Researcher: The target is a DUF3304 domain-containing protein from unclassified Massilia, possibly just one domain of it.

Target sequence: MKMRKKLFQERPSRGAFIAAMVISSCVSASTMQRHHINEGRYISLGLIGYNYTNREIESYTVDGAGGGYIRLSSPSSGGSGTACCVRILRNATVPMQVHIRWQAGGCVYLIKDDYTDATDEVVHYFYKERLVPLEDLASGGPEYLETHFYPSGEVKAMLTSAISRPKLQLLKSRLDDSRFPRCKNDVKPE

Starting minibinder: DFELLFKIASRPGFTVEIGPNAADYDDDDDDEDNKWIYVRDPNGDEVGVFTIKGEPLAYEDLQ

Predicted structure:
Amino acid sequence: MKMRKKLFQERPSRGAFIAAMVISSCVSASTMQRHHINEGRYISLGLIGYNYTNREIESYTVDGAGGGYIRLSSPSSGGSGTACCVRILRNATVPMQVHIRWQAGGCVYLIKDDYTDATDEVVHYFYKERLVPLEDLASGGPEYLETHFYPSGEVKAMLTSAISRPKLQLLKSRLDDSRFPRCKNDVKPE
Amino acid sequence: DFELLFKIASRPGFTVEIGPNAADYDDDDDDEDNKWIYVRDPNGDEVGVFTIKGEPLAYEDLQ
Repeated sequence: MKMRKKLFQERPSRGAFIAAMVISSCVSASTMQRHHINEGRYISLGLIGYNYTNREIESYTVDGAGGGYIRLSSPSSGGSGTACCVRILRNATVPMQVHIRWQAGGCVYLIKDDYTDATDEVVHYFYKERLVPLEDLASGGPEYLETHFYPSGEVKAMLTSAISRPKLQLLKSRLDDSRFPRCKNDVKPE
Repeated sequence: DFELLFKIASRPGFTVEIGPNAADYDDDDDDEDNKWIYVRDPNGDEVGVFTIKGEPLAYEDLQ
């Protein structure tokens, strides 16, 4: 396979003389004025979760704020209601990110009930954490922080001014098959 | 039955890849029986998920 020769996009330059332009600006001793040098402001948002996976999500947080339980999405709902609230520093000049922790998986293992001598099933939940870019899709007044959970394990987060319709349509048969698999060797994972 | 997969994936800039179901318990051992087909749009957004037999699991509303 022949390696492709890629053109350099830089302009050729043999030598450039740059005339220095001096702009004199006298500023008082308080150049760093004491008000609001911070460019962002905190906003409070409703949390809405969207679950496009094949299993319900027991819980999630966004920057530590609890979003709660997310059922499988439906044609009209992401699977959760609105949880109040998460505080976000909104900044137009700096990319925003949020820390998301969620129940990403689980498995079922067996224990013996010491009282009844019966074997019981217990669900062990696995949590994942991810620093996720926060897209600002709110044109004026952000109202919601939406968290979208995808079957691939990807998580998308966005600010919106109105509740989004679910991005994916799930087959109705998937809504009936949400059981966790068995843990390896039917024992509690470490 | 790959008809819906092809309808979604044949648009310009869309990509298709095979990967595990991340909602299952997948430690360091990838189970090949739990592989799915993922379709992404040109922005990288996941727009379709199918079994390896082409059965739809989740997909964007095209109609």

Modeller: Every structure and binding effect here is computed rather than measured.

Researcher: What happens with glutamate in place of the binder's Asp45 and lysine in place of both Glu46 and Leu57?

Modeller: On the target, Asp45 pairs with Lys156, Glu46 hydrogen-bonds to Ser152 near Glu154, and Leu57 meets Leu171 and Arg174. The calculation strongly disfavors this design, finding no reliable pose. The added lysines may be repelled by target Lys156 and Arg174.

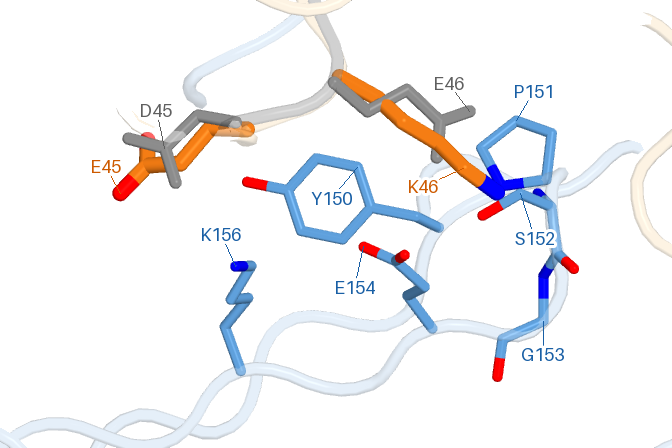
Lys46 and Glu45 overlaid on the parent's pose near target Ser152, Glu154 and Lys156, with old side chains gray, new ones orange and target residues blue. Each close-up shows one of several predicted models, with close polar atoms joined by dashes; a bond that most other predictions lack is treated as absent in the text.

Researcher: And glutamine in place of Glu46, phenylalanine in place of Pro56 and threonine in place of Asp61?

Modeller: Besides Glu46's bonds to target Ser152, these sites touch target Leu171 and Gln169, respectively. The design is disfavored. Phe56 keeps its partner and Thr61 gains backbone hydrogen bonds, but Gln46, though bonding to target Glu154, loses the Ser152 backbone. That loss may outweigh relieving the like-charge pairing.

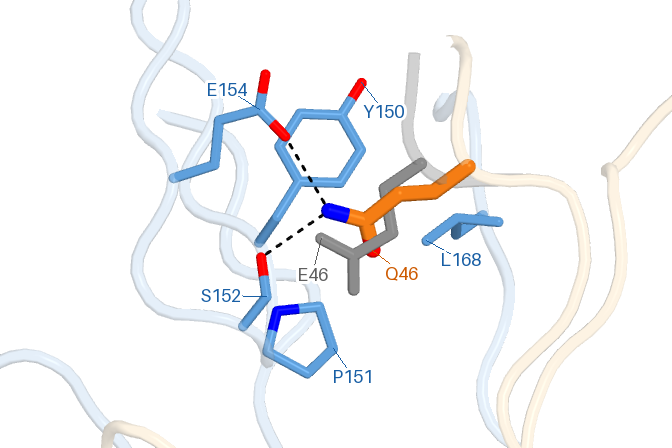
Glutamine at binder position 46 near target Tyr150, Ser152 and Glu154.

Researcher: How about glutamate in place of Asp24, tyrosine in place of Asp26 and asparagine in place of Asp27?

Modeller: In this loop, Asp24 forms a salt bridge with target Arg55; the others lack steady contacts. The calculation favors the design, which becomes the parent. Glu24 keeps the bridge and reaches target Pro181, while Tyr26 lies against target Cys107, Phe126 and Pro189. Covering that nonpolar surface probably helps.

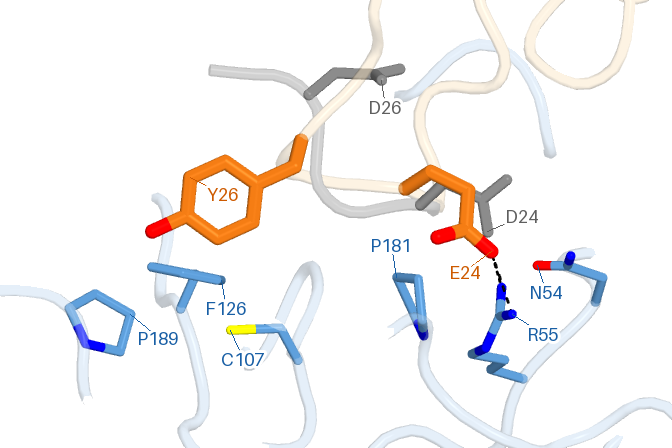
Binder Tyr26 and Glu24 among target Arg55, Cys107, Phe126 and Pro181.

Researcher: What about glutamine in place of Ala22, phenylalanine in place of Tyr25 and arginine in place of Tyr38?

Modeller: Ala22 touches target Ser152, Tyr25 meets Phe126 and Lys128, and Tyr38 covers Pro151 and Ser152. This is heavily disfavored, with no dependable pose. Arginine may cover the target's proline less well than an aromatic ring.

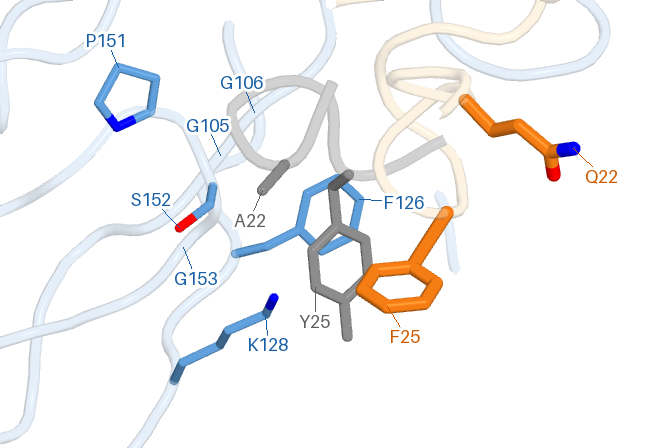
Gln22 and Phe25 overlaid on the parent's pose near target Phe126, Lys128 and Ser152.

Researcher: Take aspartate in place of Ala23 and leucine in place of Tyr26.

Modeller: Ala23 only grazes the target around Arg55, while Tyr26 covers the Cys107 patch. The pair is favored and carried forward. The pose shifts: Asp23 takes over target Arg55 and Pro181 from Glu24, and Leu26 contacts Cys107 and Pro181. Position 23 may place the acid better.

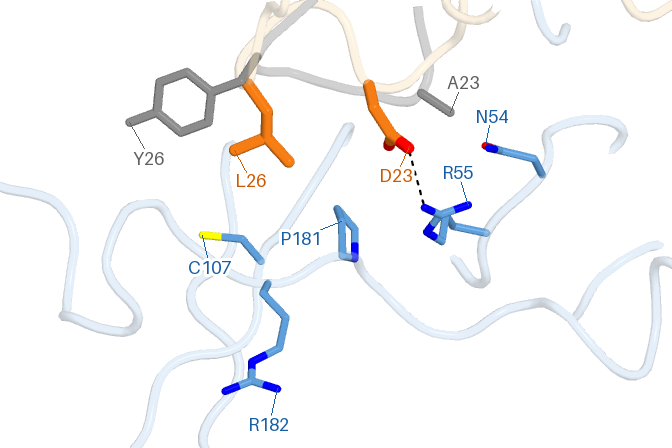
Asp23 and Leu26 near target Arg55, Cys107 and Pro181, with the old binder overlaid on the new pose.

Researcher: Suppose we put glutamine in place of Ile18, and leucine in place of Gly19 and of Glu60.

Modeller: The first two, in a strand, have no steady partner; Glu60 brushes target Lys167 and Leu168. The calculation sharply disfavors this. Binder Tyr59 stops resting on target Gln169, but the contacts otherwise explain little. The binder's fold may suffer.

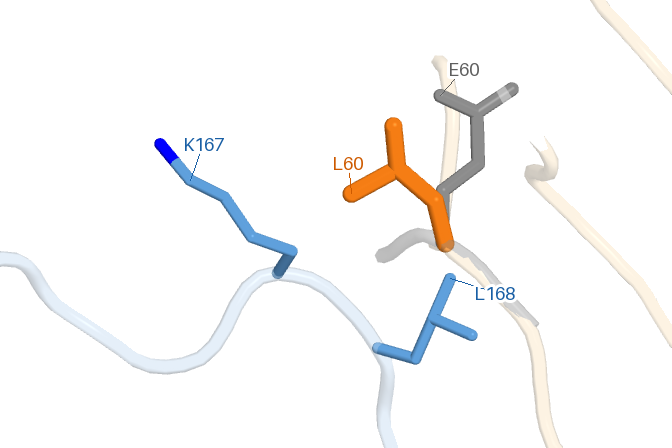
Leucine at binder position 60 beside target Lys167 and Leu168.

Researcher: And alanine in place of Asp23, tyrosine in place of Arg40 and glutamate in place of Ala58?

Modeller: Asp23 and Arg40 bridge to target Arg55 and Glu154, and Ala58 sits against Leu168. Strongly disfavored, this design has no trustworthy pose. Removing both salt bridges while putting charge beside a leucine could explain it.

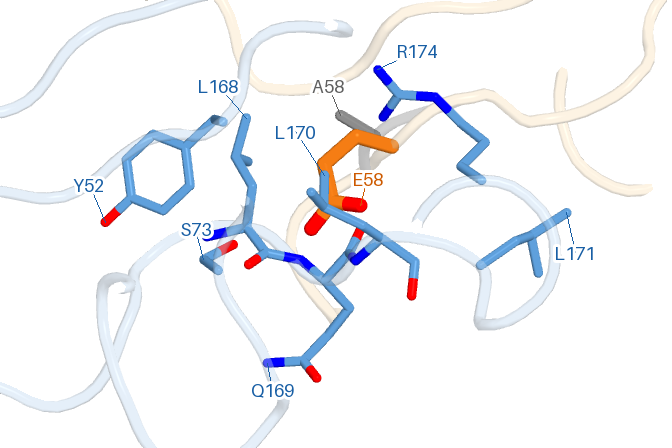
Glu58 overlaid on the parent's pose near target Leu168 and Leu170.

Researcher: What of leucine in place of Val16, glutamine in place of Pro20 and lysine in place of Asp23?

Modeller: Only Asp23 has steady partners, target Arg55 and Pro181. The result is markedly disfavored. The pose moves and Lys23 merely skims target Ala104, plausibly because Arg55 repels it.

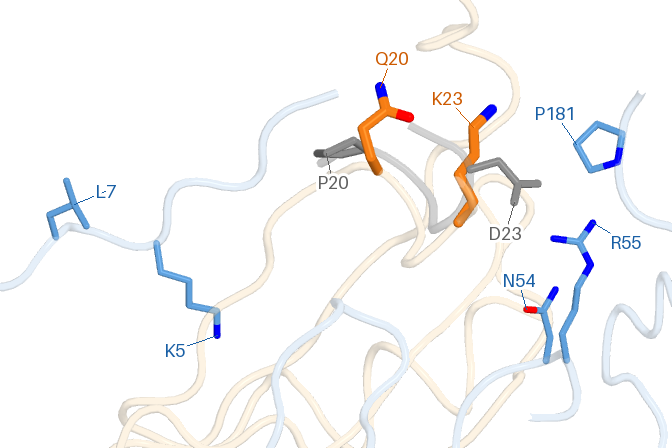
Binder Lys23 and Gln20 with target Asn54, Arg55 and Pro181.

Researcher: How does lysine in place of both Leu26 and Trp36 fare?

Modeller: Leu26 touches target Cys107 and Pro181, while Trp36 lies on Asn54 and Pro151. The calculation disfavors it by a wide margin. The binder shifts and neither lysine holds a contact, suggesting that these surfaces prefer hydrophobic cover.

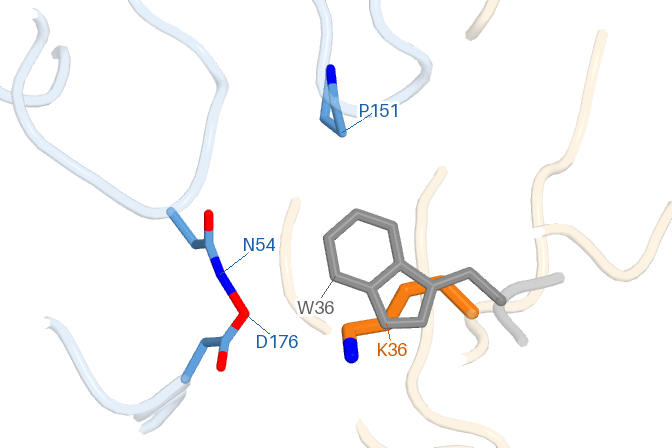
Lysine at binder position 36 with target Asn54 and Pro151.

Researcher: Consider glutamate in place of Phe6, lysine in place of Glu17 and aspartate in place of Glu46.

Modeller: Only Glu46 engages the target steadily, at Tyr150 and Ser152. This design is greatly disfavored. The shorter Asp46 still bonds to Ser152 but misses its backbone. Reach may matter, though losing Phe6 could also destabilize the binder's helix.

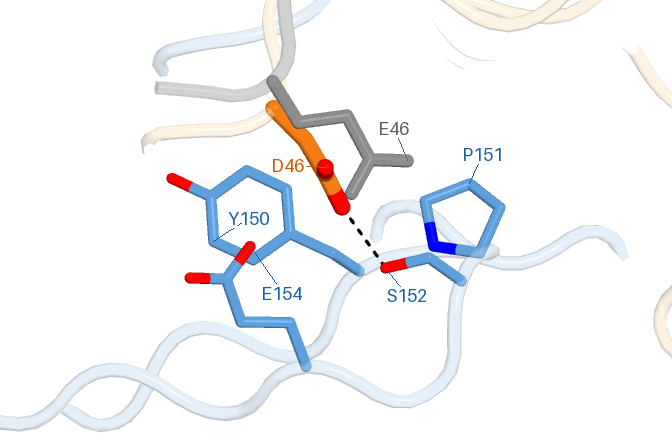
Aspartate at binder position 46 near target Tyr150 and Ser152.

Researcher: What about leucine in place of Glu17, glycine in place of Arg40 and valine in place of Leu57?

Modeller: Glu17 has no steady partner, Arg40 pairs with target Glu154, and Leu57 leans on Arg174. The calculation strongly disfavors the set and cannot place the binder confidently. Glycine cannot make the salt bridge and may loosen its strand.

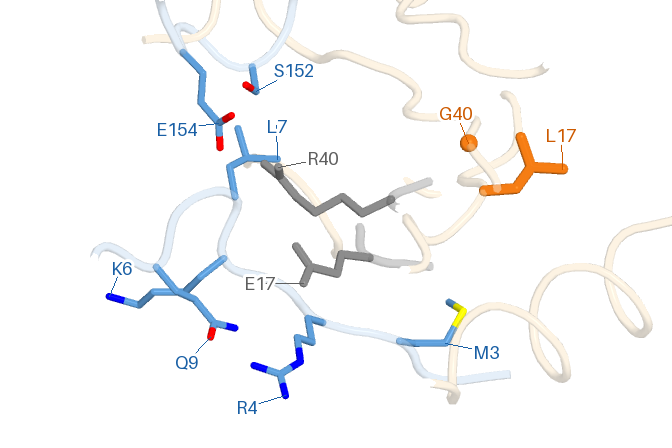
Leu17 and Gly40 overlaid on the parent's pose with target Leu7, Ser152 and Glu154.

Researcher: And glutamate in place of Tyr25, tyrosine in place of Leu26 and isoleucine in place of Val39?

Modeller: Tyr25 covers target Gly105, Gly106 and Phe126, Leu26 touches Cys107 and Pro181, and Val39 has no steady partner. This is favored and becomes the parent. Glu25 bridges to target Lys128, while Tyr26 covers Ala104, Gly105 and Phe126. Binder Asn27 now reaches target Pro181, and Asp28 reaches Lys184 and Asn185. The loop seems to gain a charge pair while keeping aromatic cover.

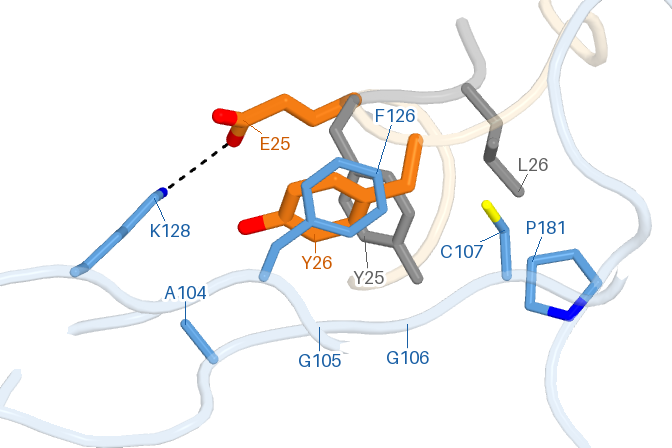
Binder Tyr26 and Glu25 near target Gly105, Phe126 and Lys128.

Researcher: Take leucine in place of Tyr26, arginine in place of Glu46 and asparagine in place of Asp61.

Modeller: These residues meet the target around Phe126, Ser152 and Gln169, respectively. The design is heavily disfavored, its pose uncertain. Leu26 served earlier, though beside Tyr25, and arginine may be unable to accept the hydrogen bonds Glu46 does.

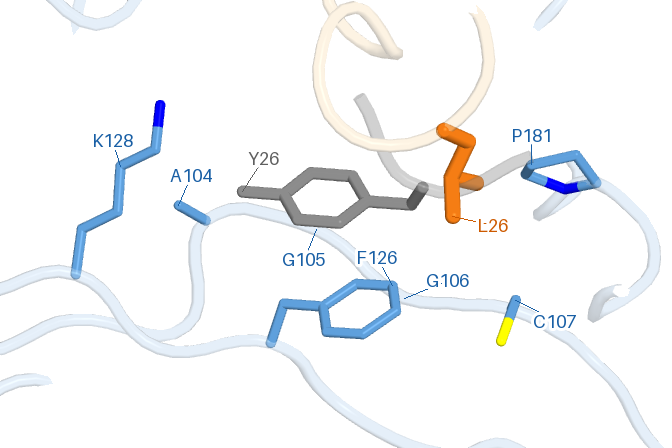
Leucine at binder position 26 with target Gly105, Cys107 and Phe126.

Researcher: How about alanine in place of Asp23, aspartate in place of Asn43 and isoleucine in place of Leu57?

Modeller: Asp23 holds target Arg55, Asn43 has no steady contact, and Leu57 touches Arg174. The calculation comes down hard against this, giving no reliable pose. The missing bridge may contribute, although earlier parents tolerated Ala23.

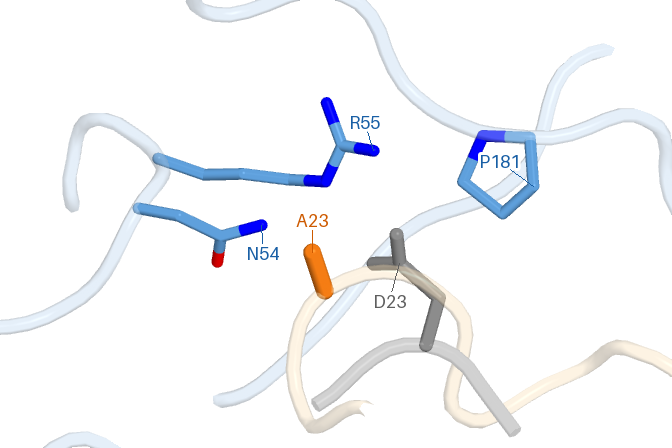
Ala23 overlaid on the parent's pose near target Arg55 and Pro181.

Researcher: And arginine in place of Tyr38, proline in place of Leu57 and tryptophan in place of Tyr59?

Modeller: Tyr38 covers target Pro151, Leu57 meets Arg174, and Tyr59 pairs backbone to backbone with Gln169. It is sharply disfavored, and no convincing pose emerges. Proline may distort the pairing strand, and the ring at 38 is gone too.

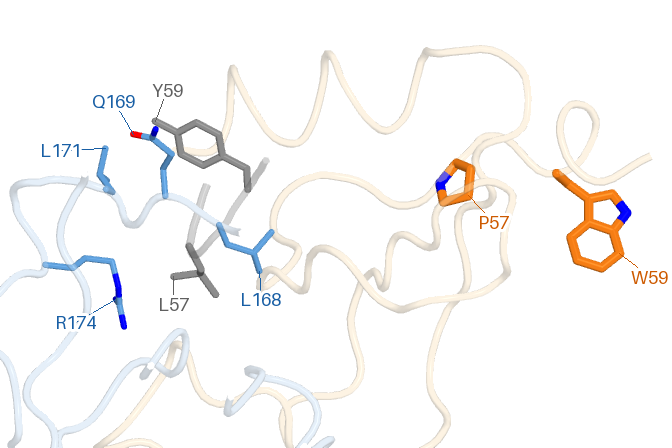
Pro57 and Trp59 overlaid on the parent's pose near target Gln169 and Arg174.

Researcher: What happens with alanine in place of Asp23 and aspartate in place of both Tyr26 and Asn27?

Modeller: Asp23 pairs with target Arg55, Tyr26 covers Phe126, and Asn27 touches Pro181. The calculation strongly disfavors this, without a settled pose. All three restore starting residues, but with Tyr25 already replaced, the loop probably lacks cover for target Phe126.

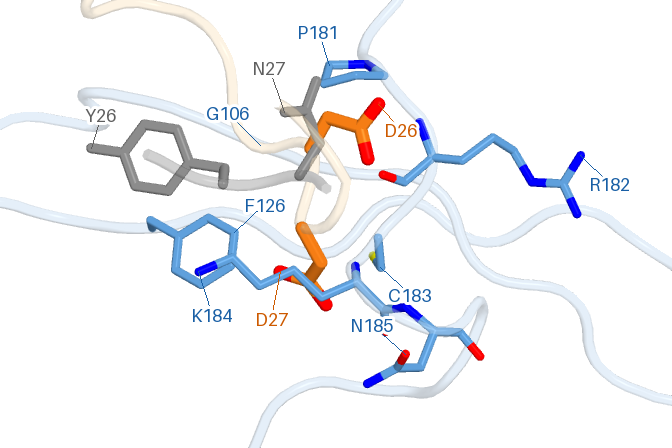
Asp26 and Asp27 overlaid on the parent's pose near target Phe126 and Pro181.

Researcher: And alanine in place of Asp23, leucine in place of Trp36 and glutamate in place of Ala58?

Modeller: Their main target partners are Arg55, Pro151 and Leu168, respectively. This is greatly disfavored, with no credible pose. A lost bridge, a smaller hydrophobic face and charge beside Leu168 could each contribute.

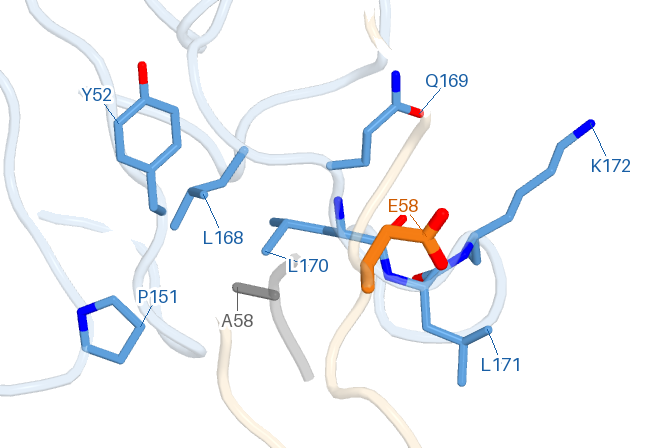
Glu58 overlaid on the parent's pose near target Tyr52, Leu168 and Leu170.

Researcher: Which design is best overall?

Modeller: The one carrying Asp23, Glu24, Glu25, Tyr26, Asn27 and Ile39 is strongly favored over the start, with a confidently predicted interface.

Its sequence: DFELLFKIASRPGFTVEIGPNADEEYNDDDDEDNKWIYIRDPNGDEVGVFTIKGEPLAYEDLQ

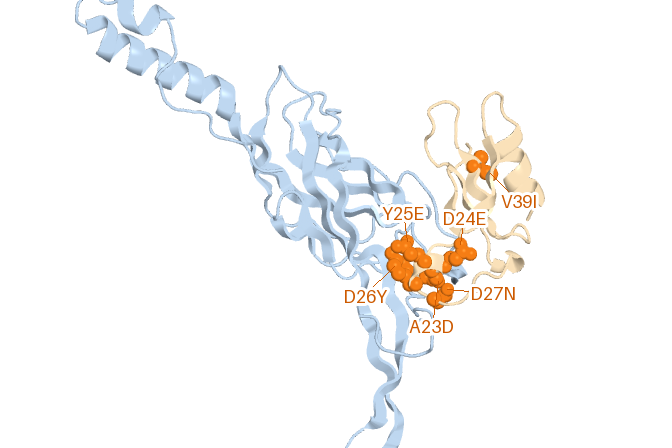
The final complex, with the target pale blue, the binder pale orange and side chains differing from the start as orange spheres.

Researcher: What does this target want from a binder?

Modeller: Substitutions came in groups, so individual roles are inferred. The predictions favor acids at binder positions 23, 25 and 45, facing target Arg55, Lys128 and Lys156, and arginine at 40 facing Glu154. They favor tyrosine at 26 over target Phe126, aromatics at 36 and 38 on Pro151, and glutamate at 46 reaching the Ser152 backbone. Binder Leu57, a small Ala58 and Tyr59 hold the target's stretch from Leu168 to Arg174.

They argue against positive charge at binder positions 23, 26, 36, 38 and 46, an acid at 58, replacing Leu57, and leaving both 25 and 26 without a hydrophobic side chain.